The target was the large ribosomal subunit protein uL24 from a Planctomycetota bacterium, possibly a single domain of it.

Target sequence: MHIKNGDEVVVISGNHAGQRGKIVSILKNSDRVLVEGVNLRVKNLRKTQSNPQGGTVEREMPLHISNIALWSDKAGRGVRTRIERSDGKSTRIGIPCGTKFD

Starting nanobody, numbered sequentially along the chain: QVQLQESGGGLVQPGGSLRLSCAASGSDIIIKDEGWYRQTPGNQRELVATIDSSGRTEYADSLKGRFTISRENAENTVYLQMNSLKPEDTAIYYCKYPVELENGGHVRYWGQGTQVTVSS

Computed backbone of the complex, before any changes:
């Protein structure tokens, strides 16, 4: 799958299927991504001398790239892509919608 | 790590005012949007107000004109001035402090919440 930061994706399998968001980071060593608003982990912060009020912290946890697809507004769903090359430039094209993901 | 200290809540009569504060301390990290949210039992947290790094503010439509968000940059403190309070403003108010990580991920810190009660 050819992806980059800022791509809109949808989760296509697993507990988070159907959730959408933009890729904010690609974790190259593990074939995973962070997707804004997807796969959130929430922790309660312990009350300590340095943090007497506590509180919570939340962040996106990594998703494997096999569980996501590029979102096509035209198709209204996640789509597979093909690479179209012209004059040394590559463009990702949604199948069958024809959406360009530049 | 970020630490949040919320204060300013309490019990107030209708028409009264309260000023909430949220002081952030900890690691020196770039901040995008800070804000206040509120929550009543059985409901999701709803936006009250946000302020970004440039000072631009956004408010929930129903609160426009009654609430003002501001920031004191020297102390990393965000304020919510609440005027003309109504019983429907009764909620737990949370400050939100987002932190952008070096890998492009975001960590969002929430305060413990401060109760605001408006009763006749």
């Amino acid at each position: 799958m050819h992806i980059k930061n800022g791509d809109e994706v949808v989760v296509i399998s697993g507990n988070h299927a159907g959730q959408r968001g933009k890729i904010v980071s690609i974790l190259k060593n593990s074939d995973r991504v962070l997707v804004e608003g997807v796969n959130l982990r929430v922790k309660n912060l312990r009350k300590t001398q340095s943090n007497p009020q506590g509180g919570t912290v939340e962040r996106e946890m990594p998703l494997h790239i096999s569980n996501i697809a590029l979102w096509s507004d035209k198709a209204g769903r996640g789509v597979r892509t093909r690479i179209e090359r012209s004059d040394g430039k590559s463009t990702r094209i949604g199948i069958p919608c024809g959406t360009k993901f530049d | 790590q970020v630490q949040l200290q919320e204060s300013g809540g309490g019990l107030v009569q209708p028409g009264g005012s309260l000023r909430l504060s949220c002081a952030a301390s900890g690691s020196d990290i770039i901040i995008k949007d800070e804000g206040w949210y509120r929550q009543t039992p059985g409901n999701q947290r709803e936006l009250v107000a946000t302020i970004d790094s440039s000072g631009r503010t956004e408010y929930a439509d129903s609160l426009k004109g009654r609430f003002t968000i501001s920031r004191e940059n020297a102390e990393n403190t965000v304020y919510l001035q609440m005027n003309s309070l109504k019983p429907e403003d009764t909620a737990i108010y949370y400050c939100k402090y987002p932190v952008e990580l070096e890998n492009g991920g975001h960590v969002r810190y929430w305060g413990q919440g401060t109760q605001v009660t408006v009763s006749s």

Structures and outcomes alike were computed rather than measured, so every verdict on binding is a prediction drawn from a modeled interface.

Round 1 changed the binder's tyrosine 109 to histidine. Tyr109, in the CDR3 loop, rested against the target's Leu45 and Val57. Checked in silico, the mutation looked like a large downgrade in predicted binding. The variant could not be placed reliably on the target. A smaller, more polar ring probably made a poor cover for these hydrophobic side chains.

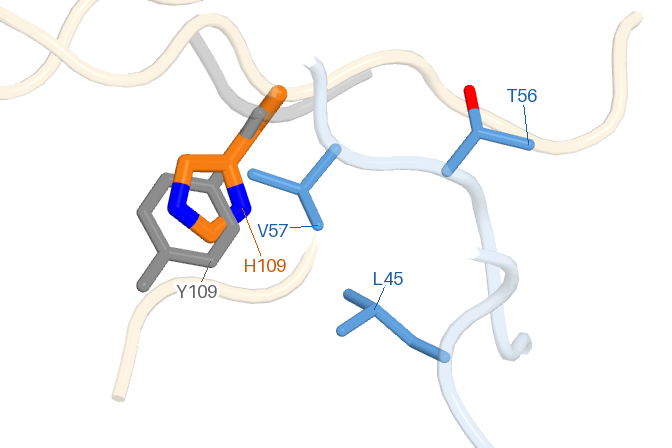
Tyrosine 109 to histidine near Leu45, Thr56 and Val57, with the old side chain gray, the new one orange and target residues blue. Only one of the repeated predictions is pictured each time, with dashes for its possible hydrogen bonds; the text counts only contacts that most of the models share.

Round 2 combined two CDR3 mutations, leucine 101 to methionine and tyrosine 109 to lysine. Leu101 grazed the target's Arg59, while Tyr109 lay against its Leu45 and Val57. Carrying both, the binder was predicted to be much weaker than the baseline, the best design so far. No dependable binding mode emerged. A charge beside the hydrophobic patch was a plausible cause, though the mutations could not be separated.

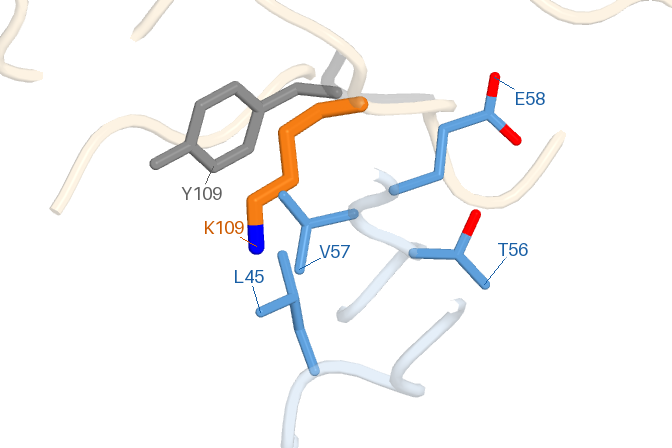
Tyrosine 109 to lysine, laid onto the earlier design's pose, with the target's Leu45, Thr56, Val57 and Glu58.

Round 3 took glycine 105 to valine and arginine 108 to tyrosine, both in CDR3. Gly105 brushed the target's Leu34. Arg108 lay along the target's Glu58, hydrogen-bonded to it backbone to backbone, and formed salt bridges with Glu58 and Glu60. Against the baseline, the pair was predicted to leave a poorer binder. Its placement was uncertain, and either the lost charge or a branched residue crowding the loop could have been responsible.

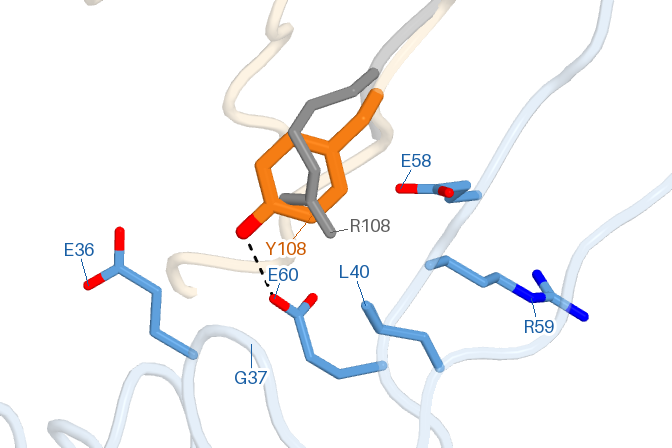
Arginine 108 to tyrosine, with the target's Glu36, Leu40, Glu58 and Glu60.

Round 4 changed arginine 108 to leucine, at the residue paired with the target's Glu58 and Glu60. In silico, this looked like a large downgrade in expected binding. The modeled complex did not settle into a trustworthy arrangement. Leucine could offer the glutamates neither a charge nor a side-chain hydrogen bond, which likely explained the loss.

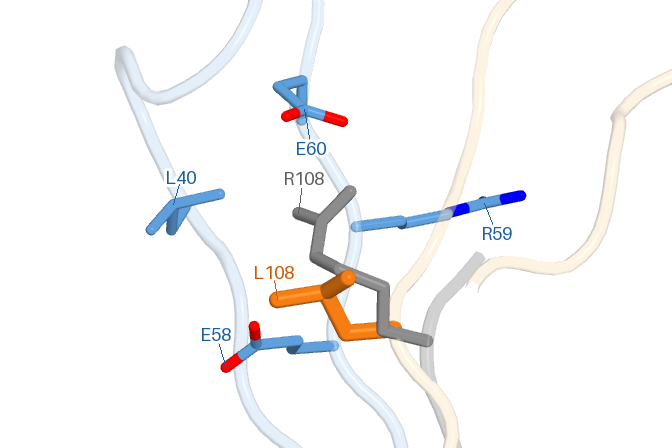
Arginine 108 to leucine, laid onto the earlier design's pose, with the target's Leu40, Glu58 and Glu60.

Round 5 changed asparagine 103 to glycine and glycine 104 to asparagine in CDR3. The backbone of Asn103 hydrogen-bonded to the target's Ser25, and Gly104 skimmed its Val24. With this swap, the binder was predicted to be weaker than the baseline. No reliable complex was found. Glycine permits backbone angles that other residues resist, so moving it may have reshaped the turn.

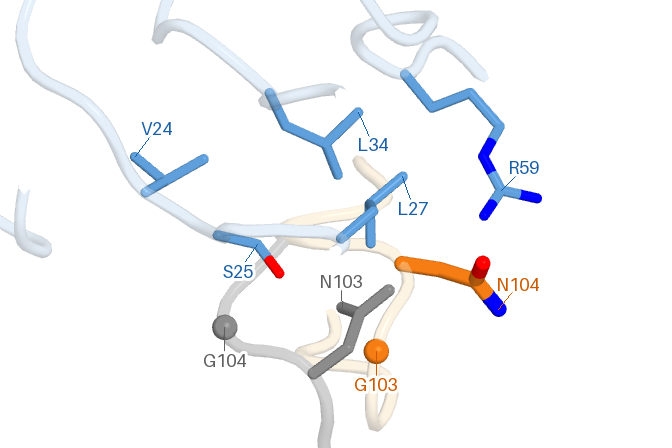
Asparagine 103 to glycine and glycine 104 to asparagine, near the target's Val24, Ser25 and Leu34.

Round 6 paired threonine 57 to leucine in CDR2 with proline 98 to lysine in CDR3. Neither original residue touched the target consistently. Against the baseline, the mutations were predicted to give a better binder, and both were carried forward.

The binder's Leu57 made no lasting contact, while Lys98 just reached the target's Glu36. The binder's Gln5 and Asn103 gained contacts with the target's Gln53 and Leu27, respectively. Meanwhile Arg108 lost its salt bridge to the target's Glu58, Trp110 lost its packing there, and Tyr109 left the target's Leu45. Charge attraction or a loop freed from proline may have helped, but neither mutation was tested alone.

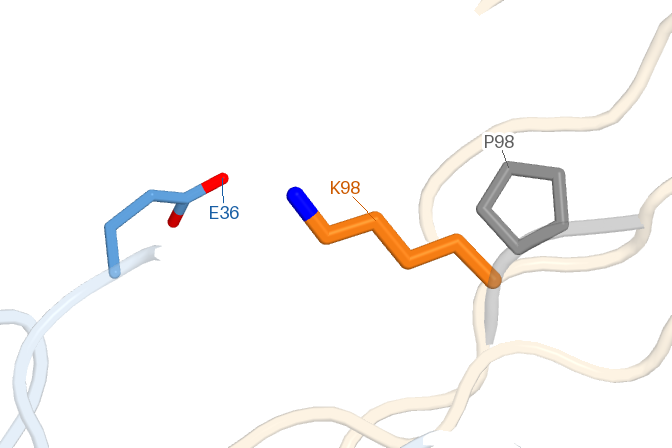
Proline 98 to lysine, with the target's Glu36.

Round 7 tested tyrosine 109 to lysine by itself. In the new baseline, Tyr109 sat against the target's Val57. The in silico check pointed to a large downgrade in predicted binding. The variant had no convincing position on the target. Lysine alone was thus enough to do the damage, presumably because a flexible, charged chain could not replace a flat ring against valine.

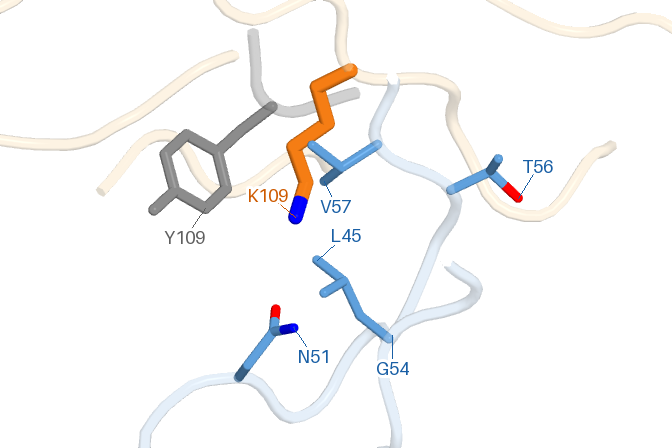
Tyrosine 109 to lysine, with the target's Leu45, Thr56 and Val57.

Round 8 changed tyrosine 109 to arginine, again at the contact with the target's Val57. Carrying arginine, the binder was expected to be far weaker than the baseline. Its docking was again unresolved. Arginine is large and ends in a flat group, so the result suggested that size and flatness could not make up for a charge here.

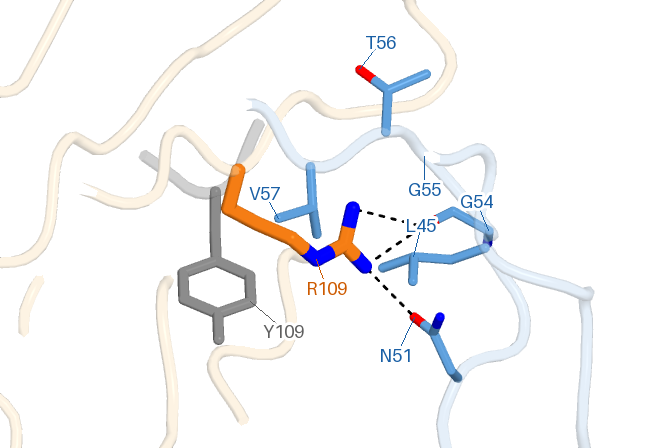
Tyrosine 109 to arginine, with the target's Leu45, Thr56 and Val57.

Round 9 combined glycine 104 to aspartate with tyrosine 109 to aspartate. Gly104 lightly touched the target's Val24 and Ser25, and Tyr109 covered its Val57. Against the baseline, the pair was predicted to leave a much poorer binder. No credible complex formed in the model. A negative charge at 109 seemed no more welcome than a positive one, although losing the glycine may have contributed.

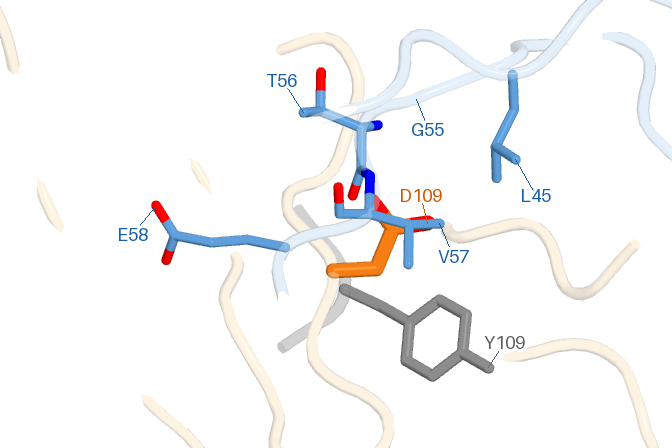
Tyrosine 109 to aspartate, laid onto the earlier design's pose, with the target's Leu45, Val57 and Glu58.

Round 10 tested arginine 108 to tyrosine alone. Arg108 still lay along the target's Glu58, bonded to its backbone, and kept a salt bridge with Glu60. Checked in silico, the mutation looked like an upgrade in predicted binding, and it joined the baseline.

Tyr108 kept the backbone bond, pressed against the target's Leu40, Glu58 and Glu60, and hydrogen-bonded to Glu60 and the backbone of Gly37. The binder's His106 gained contact with the target's Glu36 and a backbone hydrogen bond to Glu60. The binder's Trp110 settled against the target's Thr56, while Asn103 left the target's Leu27. A broad ring with a polar tip apparently suited this partly hydrophobic, partly polar site. The round 3 loss may therefore have come from Val105 or from the earlier baseline.

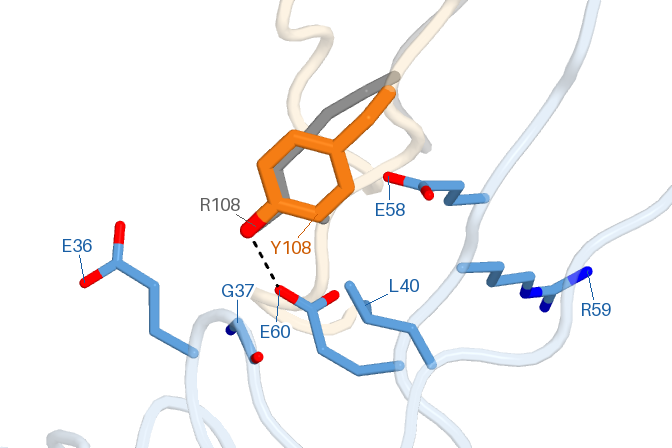
Arginine 108 to tyrosine, with the target's Gly37, Leu40, Glu58 and Glu60.

Round 11 took glycine 104 to leucine and tyrosine 108 to isoleucine. Gly104 grazed the target's Val24, while Tyr108 spanned its Gly37, Leu40, Glu58 and Glu60. Carrying both, the binder was predicted to be much weaker than the baseline. Leu104 only brushed the target's Leu34 and Arg59, and Ile108 kept just the backbone bond to Glu58. The contacts recently gained by the binder's His106 and Trp110 disappeared. As in round 4, a purely aliphatic residue seemed inadequate at 108, though Leu104 may have shared the blame.

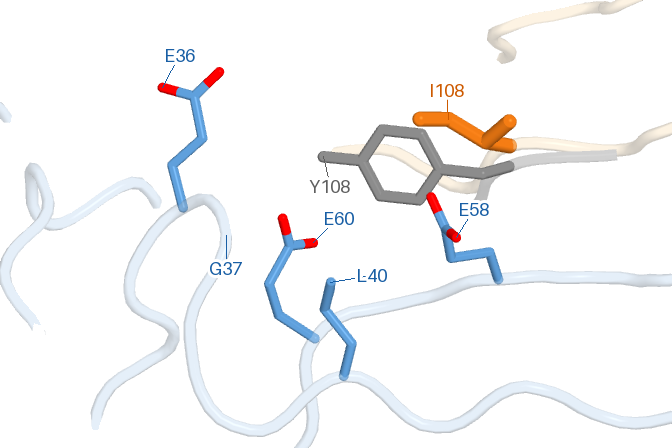
Tyrosine 108 to isoleucine, with the target's Gly37, Leu40, Glu58 and Glu60.

Round 12 changed asparagine 103 to leucine and glycine 104 to serine. Asn103 held its backbone bond to the target's Ser25, and Gly104 skimmed the target's Val24. Against the baseline, these were predicted to yield a poorer binder. Leu103 made no persistent contact, and Ser104 lay at the edge of the target's Ser25 and Leu34. The binder's His106 lost contacts with the target's Glu36 and Glu60, and Tyr108 lost its bond to the target's Gly37. Altering the turn probably displaced the residues that followed it.

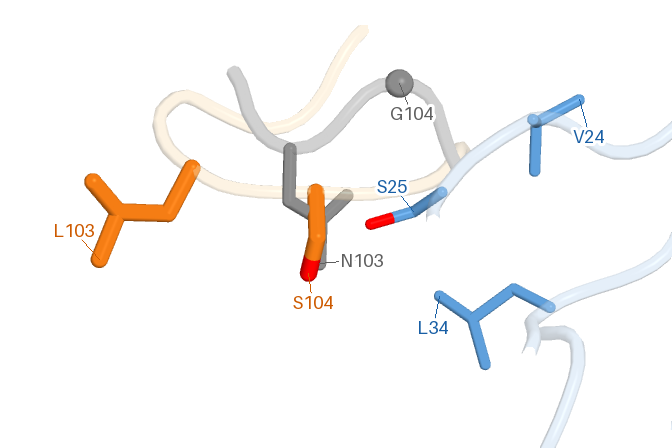
Asparagine 103 to leucine and glycine 104 to serine, with the target's Val24, Ser25 and Leu34.

Round 13 changed leucine 101 to glutamate. Leu101 made only glancing contact with the target's Arg59. In silico, this looked like an upgrade in expected binding, and it was kept. Glu101 lay against that arginine and formed a salt bridge with it. The likely gain came from giving a positive target residue an oppositely charged partner.

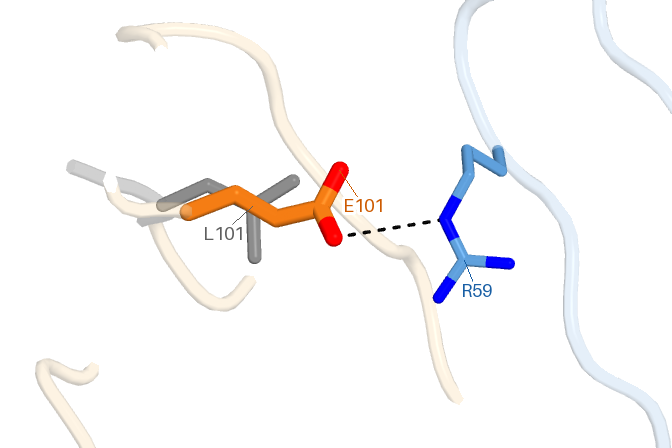
Leucine 101 to glutamate, with the target's Arg59.

Round 14 changed tyrosine 108 to lysine. The tyrosine lay over the target's Leu40, Glu58 and Glu60 and reached the backbone of Gly37. With lysine, the binder was predicted to be weaker than the baseline. Lys108 stayed on the target's Glu58 and made a salt bridge to Glu60, but missed Leu40 and Gly37. The binder's His106 also lost contacts with the target's Glu36 and Glu60. Charge pairing seemed worth less here than the ring's fit.

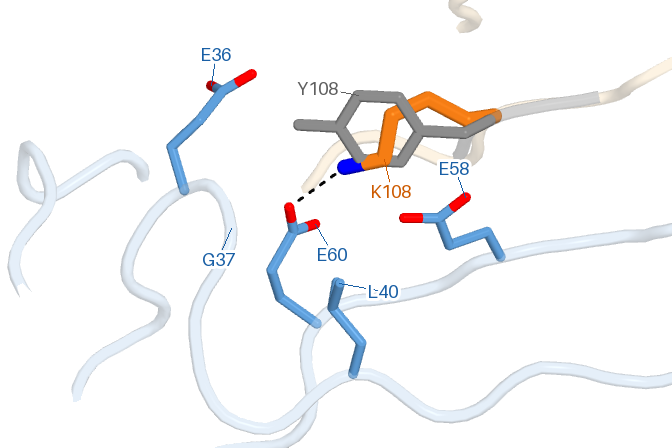
Tyrosine 108 to lysine, with the target's Gly37, Leu40, Glu58 and Glu60.

Round 15 changed valine 107 to glycine in CDR3, where the valine leaned on the target's Arg59. Against the baseline, the mutation was predicted to leave binding about the same, and it was not kept. Gly107 only skirted the target's Val57, Glu58 and Arg59. The binder's Tyr109 gained contact with the target's Leu45 and a hydrogen bond to Arg59, and Asn103 reached the target's Leu34. The binder's His106 and Trp110 lost some hold on the target's Glu60 and Thr56, respectively. Gains and losses apparently canceled.

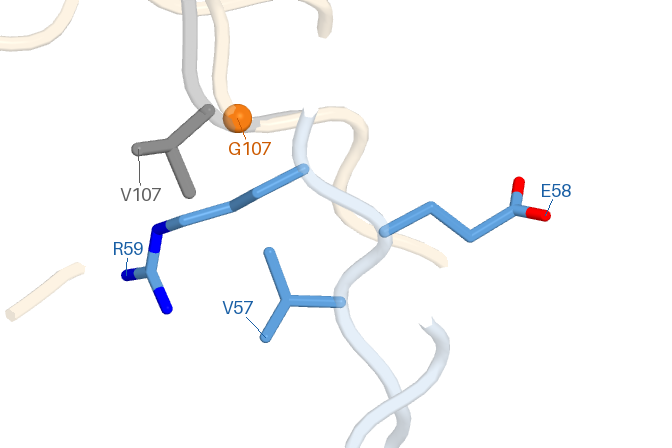
Valine 107 to glycine, with the target's Val57, Glu58 and Arg59.

Round 16 combined aspartate 28 to serine in CDR1 with glycine 105 to proline. Asp28 had no regular target contact, and Gly105 brushed the target's Val24, Leu34 and Glu60. Checked in silico, the pair looked like a downgrade in predicted binding. Ser28 remained uninvolved, while the binder's Pro105 and Tyr109 met the target's Leu34 and Leu45, respectively. However, Asn103 lost its bond to the target's Ser25, and His106 lost contacts with the target's Glu36 and Glu60. Proline may have distorted the turn, though its effect was not isolated.

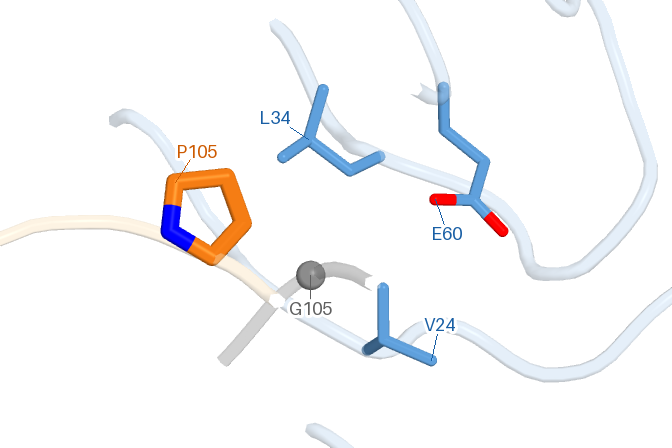
Glycine 105 to proline, with the target's Val24, Leu34 and Glu60.

Round 17 took glutamate 101 to glutamine and tyrosine 109 to glutamine. Glu101 formed the salt bridge with the target's Arg59, and Tyr109 covered the target's Val57. Carrying both, the binder was expected to be weaker than the baseline. Gln101 lost steady contact, and Gln109 traded the packing for a hydrogen bond to the backbone of the target's Thr56. The binder's Val107 came away from the target's Arg59, and His106 loosened on the target's Glu60. Losing the charge, the ring or both could have explained the decline.

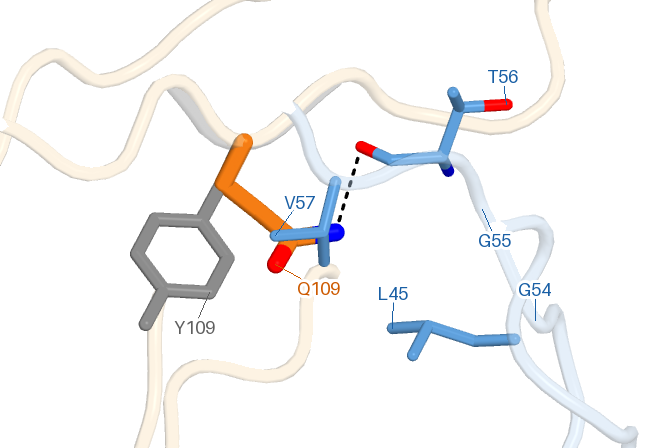
Tyrosine 109 to glutamine, with the target's Leu45, Thr56 and Val57.

The best design was the one from round 13, carrying threonine 57 to leucine, proline 98 to lysine, leucine 101 to glutamate and arginine 108 to tyrosine. It was predicted to bind far better than the start, with moderate confidence in the modeled interface.

Final sequence: QVQLQESGGGLVQPGGSLRLSCAASGSDIIIKDEGWYRQTPGNQRELVATIDSSGRLEYADSLKGRFTISRENAENTVYLQMNSLKPEDTAIYYCKYKVEEENGGHVYYWGQGTQVTVSS

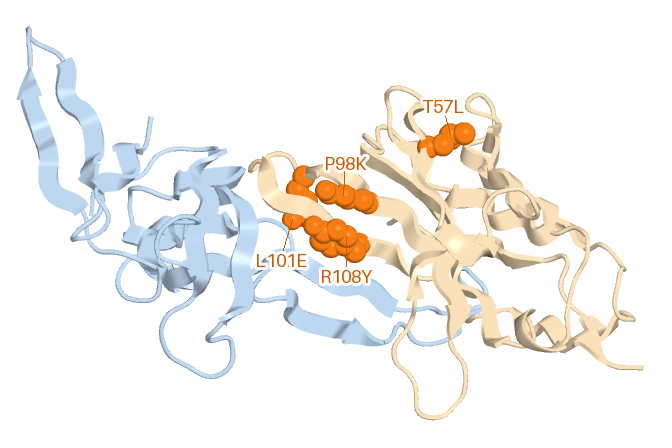
The whole final complex, with the target pale blue, the binder pale orange and side chains that differ from the start as orange spheres.

The predictions favored a binder whose CDR3 ran along the target's strand from Thr56 to Glu60, held by backbone hydrogen bonds from His106, Tyr108 and the framework's Trp110. The binder's framework residues Gln3, Gln5, Glu6 and Gln112 added contacts with the target's loop at Asn51 and Gln53.

At binder position 108, the predictions favored tyrosine, combining a ring against the target's Leu40 with hydrogen bonding to Gly37 and Glu60. Basic residues did less well there, and variants with aliphatic ones did far worse. Position 109 favored tyrosine against the target's Val57, and every variant with a polar or charged replacement fell behind. Position 101 favored an acid facing the target's Arg59. Lys98 formed a salt bridge with the target's Glu36 in the final model, although its benefit was never separated from that of Leu57. The side chain of Val107 appeared dispensable. The predictions also favored leaving the binder's Asn103, Gly104 and Gly105 alone, since every variant that altered this turn fared worse, though always with more than one mutation present.